# Tuning a minibinder against a bacterial PIN domain protein

The starting design was a helical minibinder of 83 residues that laid its first helix across a bacterial PIN domain-containing protein. All structures here were predicted, and every outcome was computed from the modelled interface rather than measured.

Target sequence: MTHSVLLDTSFFIRLLNDEDPLHQNARDYFRYFLESDINIKTSTISIAEYCVGGALNELPLMNIQVLPFNLDHAKRTGEFAKAIFEEKNISREDLKPRAIIPNDSKLFAQADCDKSIAFFVTSDSRSMKTHKMLSKRIKPSFEIIDINIPYDRQFGILDLK

Starting binder sequence: QSSLRPTLLRLRLVARNYGGKGAEEAIKDILEEVVDNFFEEVEKKGKMPESLKKAFEKFKKEGKIPDKEFIKELIKFLEKVLQ

The binder's Pro6, Leu9 and Leu13 covered a largely hydrophobic surface that included target Tyr32, Ile38, Ala118, Phe119 and Phe155. Around them, binder Arg5 hydrogen-bonded to the target backbone, Arg10 formed a salt bridge with target Glu143, and Arg16 reached target Ser36. The binder's fourth helix rested against target Met1.

Each new design was made by mutating the best binder so far, called the template.

## Along the first helix

The first design combined R5Y and R16L, near opposite ends of the helix. Arg5 had lain against target Lys115 and Ala118, hydrogen-bonding to the Lys115 backbone, while Arg16 had bonded to target Ser36. The pair was predicted to impair binding severely. The binder could not be placed reliably, so this design alone could not show which mutation was responsible.

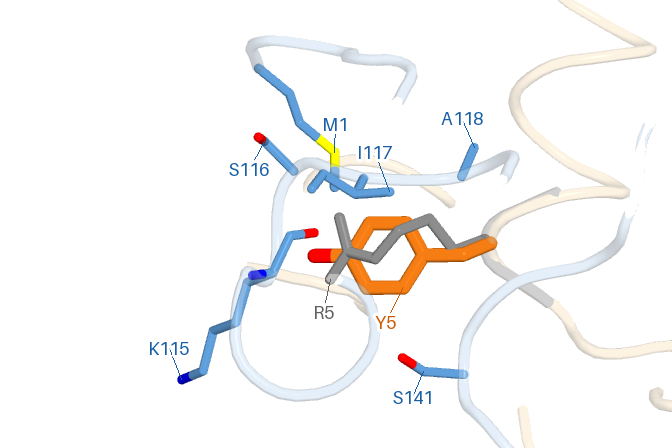
R5Y overlaid on the template's pose, with the old side chain in gray, the new one in orange and target residues, including Lys115 and Ala118, in blue. Only one of the repeated predictions is pictured each time, with dashes for its possible hydrogen bonds; the description keeps to bonds found in a majority of the models.

The next design carried only R16L, removing the group that bonded to target Ser36. Predicted binding was essentially unchanged, and the template was kept. Leu16 found no lasting partner, which suggested that the Ser36 contact was dispensable and that R5Y had caused most of the earlier damage. Tyrosine probably could not replace arginine as a flexible donor to backbone carbonyls.

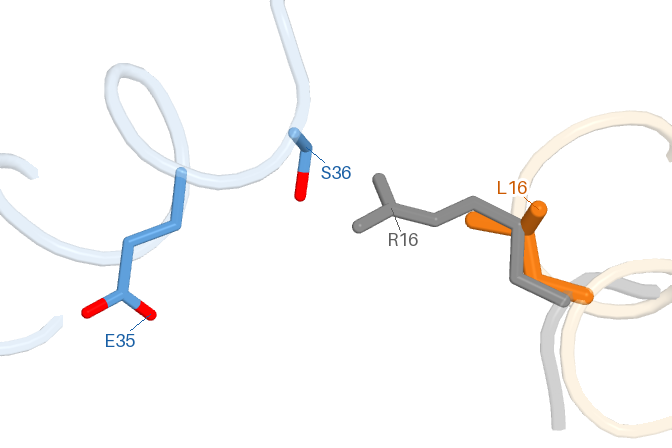
R16L beside target Glu35 and Ser36.

One position along, N17H replaced an asparagine that only grazed target Ile157. This was predicted to improve binding, and His17 entered the template. Its ring settled against Ile157, and binder Arg10 gained a hydrogen bond to the backbone of target Gln154. Histidine plausibly offered a broader packing surface while remaining polar enough for the rim of the interface.

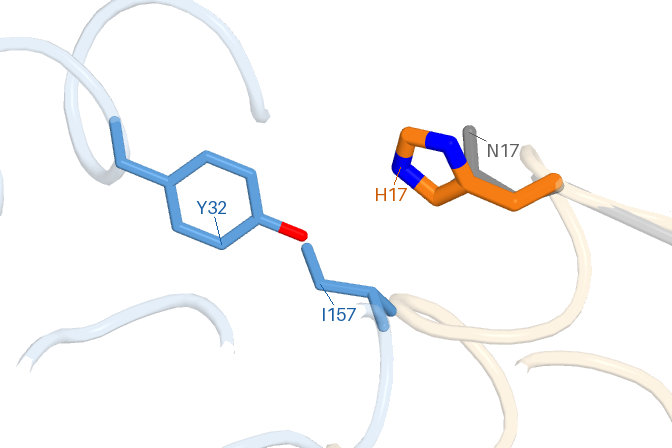
N17H with target Tyr32 and Ile157.

## The hydrophobic center and its polar neighbors

Q1N and L13M were tried together. Gln1 had made no persistent contact, whereas Leu13 had nestled among target Tyr32, Ile38 and Phe155. The design was expected to reduce affinity sharply. Yet Met13 kept those neighbors and added target Phe33, and binder Arg10 and Val14 gained packing against Phe155, although Arg10 lost its bond to target Gln154. These contacts did not explain so large a drop. Methionine may have fitted less snugly than branched leucine, but neither mutation was tested alone.

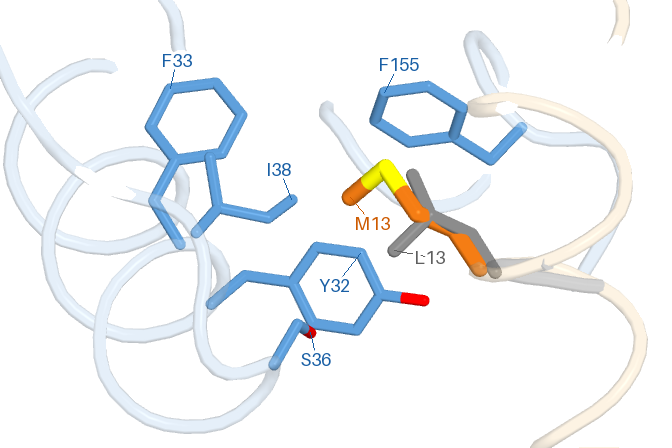
L13M among target Tyr32, Phe33, Ile38 and Phe155.

Another design changed the same leucine with L13Y and added E79P in the fourth helix, where Glu79 had touched target Met1 and hydrogen-bonded to target His3. It was predicted to impair binding greatly, and no dependable bound arrangement emerged. Tyrosine might have crowded the pocket, proline might have distorted its helix, or both.

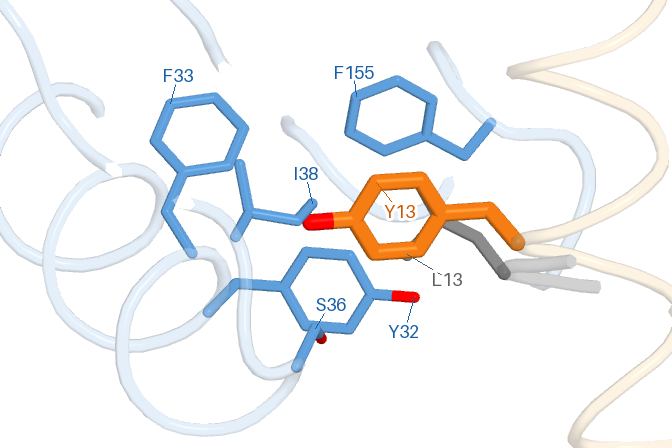
L13Y overlaid on the template's pose, near target Tyr32, Ile38 and Phe155.

R10P altered the middle of the first helix, where Arg10 had leaned on target Phe119, paired with target Glu143 and bonded to the backbone of target Gln154. The mutation was expected to reduce affinity drastically, and the binder's position became uncertain. Proline lacks both the positive charge and the backbone NH that a helix needs, so the contacts and the helix carrying them may both have suffered.

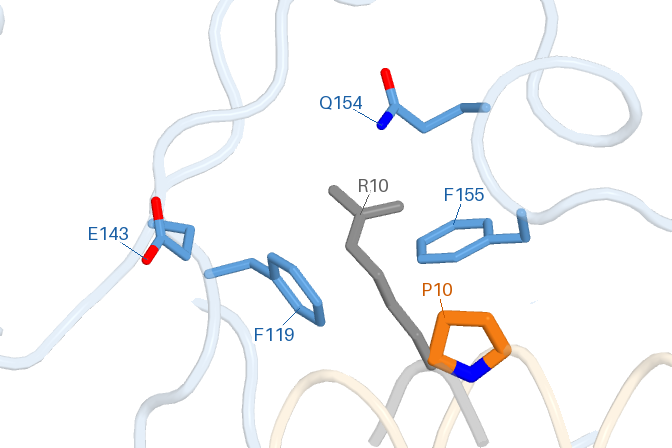
R10P with target Phe119, Glu143 and Gln154.

P6T and L9V changed neighboring turns of that helix. Pro6 had contacted target Phe119, Phe142 and Glu143, and Leu9 had spanned target His3, Ile38, Ala118 and Phe119. Together they were predicted to impair binding. Thr6 traded Phe142 for Ala118 and hydrogen-bonded to Glu143, while the shorter Val9 no longer reached Ile38. Thinner hydrophobic packing may have outweighed the new bond, and both incoming residues are beta-branched, a shape that helices disfavor. Their separate effects remained unknown.

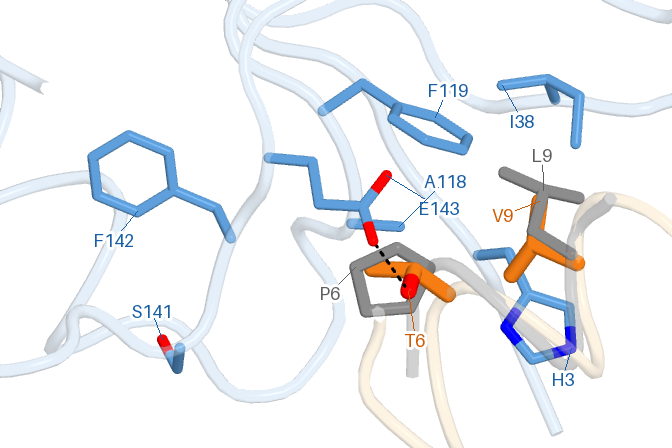
P6T and L9V facing target His3, Ile38, Ala118, Phe119 and Glu143.

Next came S2A with R12L. Ser2, in the opening loop, had only brushed target Lys139. In the template, Arg12 had rested on target His3 and bonded to the backbone of target Ser36. This design was expected to reduce affinity markedly, and it yielded no trustworthy model of the complex. Losing arginine's reach and hydrogen bonding seemed the likelier cause, though S2A could not be excluded.

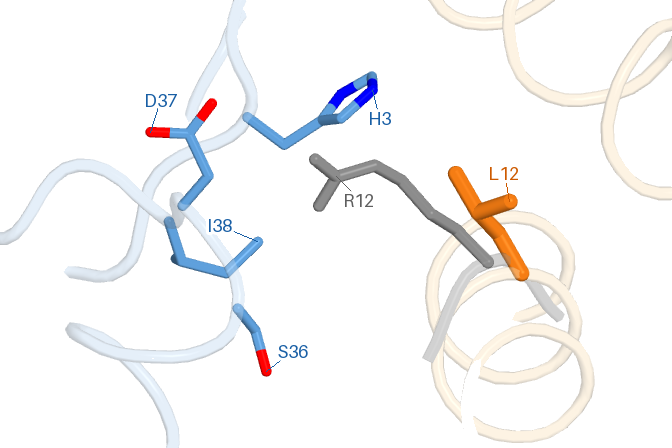
R12L near target His3, Ser36 and Ile38.

R10E reversed the charge of the arginine that paired with target Glu143. It was predicted to impair binding severely, leaving the binder without a credible placement. Glutamate suits helices well, so repulsion from Glu143 was a more plausible cause than a broken helix. Taken with R10P, this pointed to a need for arginine's own interactions.

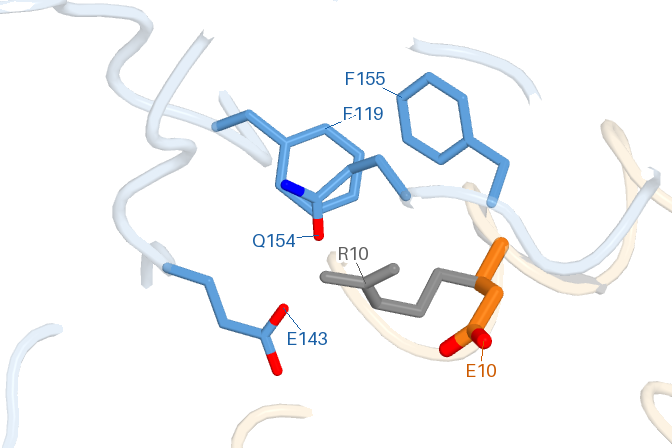
R10E overlaid on the template's pose, beside target Phe119 and Glu143.

## Beside the target's C-terminal tail

S2P was paired with A26V in the second helix. Ser2 had made glancing contact with target Lys139, and Ala26 had sat against target Gly156. The combination was expected to enhance affinity, and both mutations joined the template. Val26 now met target Leu160, while Pro2 only skimmed target Glu143. Binder Arg5 gained hydrogen bonds to the backbones of target Ala111, Asp112 and Ile117, although Arg10 and Arg12 lost their bonds to the target backbone. Valine may have added useful hydrophobic contact, or proline may have stiffened the loop leading to Arg5. Neither could be credited alone.

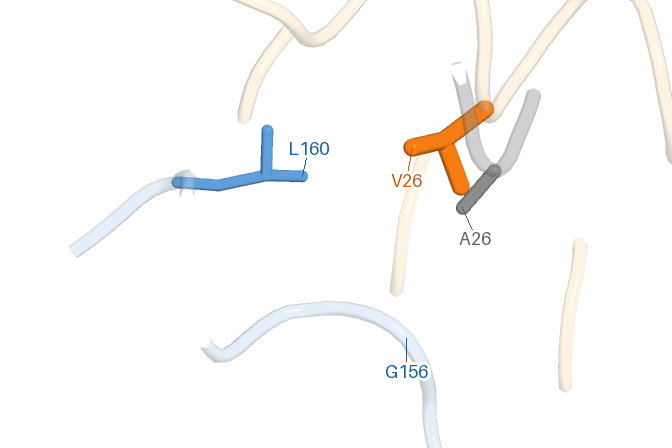
A26V with target Gly156 and Leu160.

The following design carried V14S and F39L. Val14 had lightly touched target Phe155, Ile157 and Leu160, while Phe39, in the second helix, had no regular target partner. The pair was predicted to impair binding. Ser14 bonded to the Phe155 backbone, but binder Arg5 lost its bonds to target Ala111, Asp112 and Asp114. Serine may have been a poor match for its greasy surroundings, or F39L may have disturbed the binder's own packing.

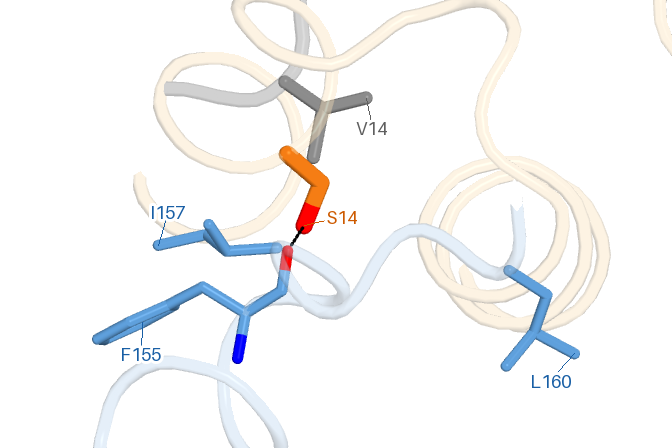
V14S among target Phe155, Ile157 and Leu160.

H17F exchanged one ring for another at a position that now lay against target Leu160. It was expected to reduce affinity greatly. Phe17 contacted both target Ile157 and Leu160, and binder Arg16 slipped away from target Ser36, which hardly accounted for the loss. Since histidine had outperformed both asparagine and phenylalanine, the site appeared to prefer a compact, polar ring.

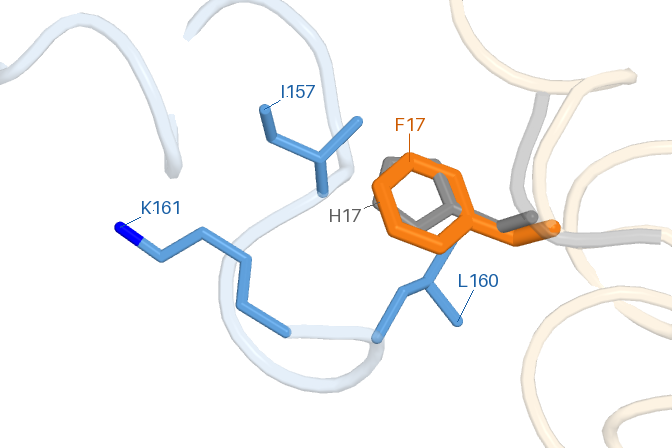
H17F beside target Ile157, Leu160 and Lys161.

## Around the ends of the first helix

L8H replaced a leucine that had rested against target His3. The mutation was predicted to impair binding. His8 kept that contact and added a hydrogen bond to it. Elsewhere, however, binder Arg5 shifted and lost its bonds to target Ala111 and Asp112, and binder Ser3 lost its bond to target Pro140. The new polar contact probably did not repay the disruption nearby.

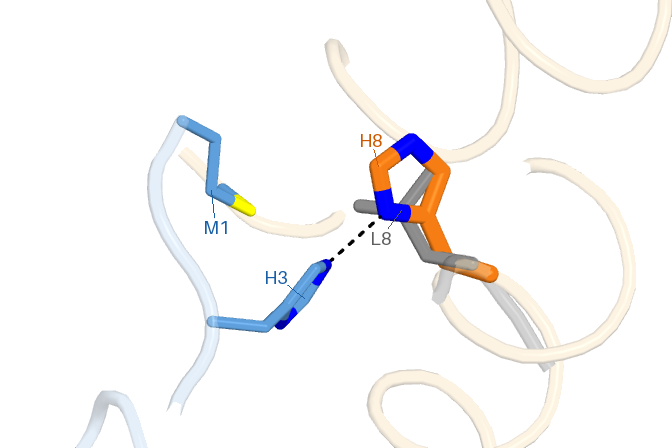
L8H with target Met1 and His3.

P6A removed the proline ring that lay against target Phe119, Phe142 and Glu143. This was predicted to improve binding, and Ala6 was carried forward. It retained the Phe119 and Glu143 contacts, while binder Ser3 moved its hydrogen bond from the backbone of target Pro140 to that of Ser141. Small and helix-friendly, alanine may have let this end settle more comfortably than rigid proline or branched threonine, although threonine had been tried only alongside L9V.

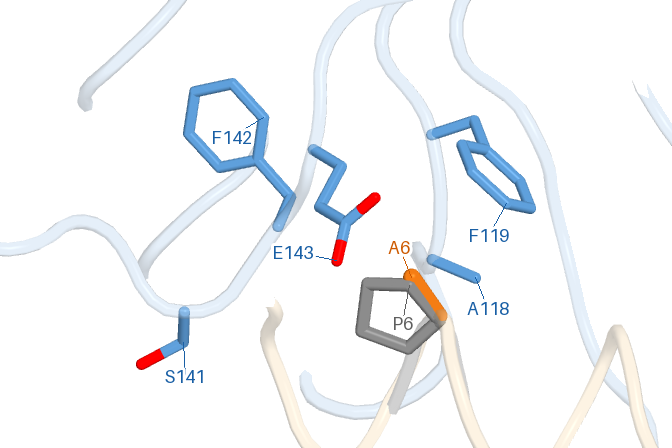
P6A facing target Phe119, Phe142 and Glu143.

G22K added a long, charged side chain to the loop after the first helix, where Gly22 had scarcely reached target Leu160. It was expected to reduce affinity steeply. Lys22 lay against Leu160 and binder Arg5 gained a bond to target Ser141, so the contacts offered no explanation. The loop may have needed a backbone conformation that glycine adopts more easily than other residues.

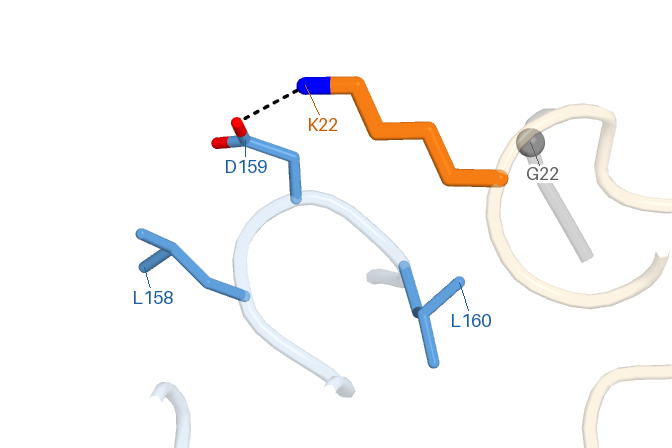
G22K near target Leu158, Asp159 and Leu160.

## The interface as a whole

The best design carried S2P, P6A, N17H and A26V, which together were predicted to improve binding greatly over the start.

Final binder sequence: QPSLRATLLRLRLVARHYGGKGAEEVIKDILEEVVDNFFEEVEKKGKMPESLKKAFEKFKKEGKIPDKEFIKELIKFLEKVLQ

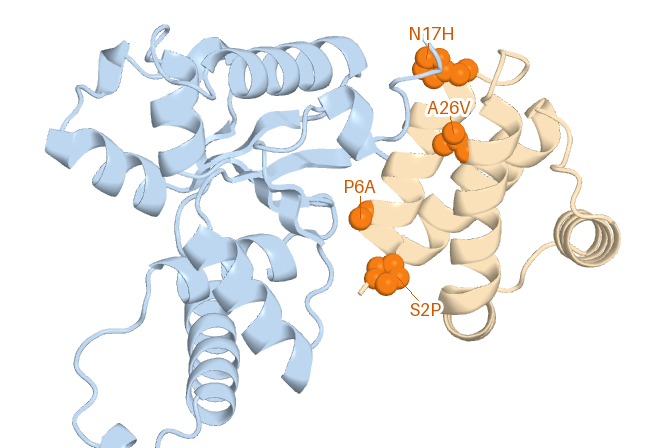
The final complex, with the target in pale blue, the binder in pale orange and the side chains changed by S2P, P6A, N17H and A26V as orange spheres.

For this target, the predictions favored a helix with leucines at binder positions 9 and 13 covering the hydrophobic surface around target Ile38, and another at position 8 against target His3. Arginines supplied the polar anchors: binder Arg5 for the target backbone from Ala111 to Ile117, Arg10 for target Glu143, and probably Arg12 beside target His3. Binder Arg16 appeared replaceable.

Around that center, the models preferred a small alanine at binder position 6, a polar histidine ring at 17 and glycine at 22, with Pro2 and Val26 supported only as a pair. They disfavored proline or negative charge at position 10, histidine at 8, phenylalanine at 17, lysine at 22, and designs that replaced Arg5 or resized the central leucines. Added contacts were a poor guide by themselves, since several designs gained them while losing predicted affinity.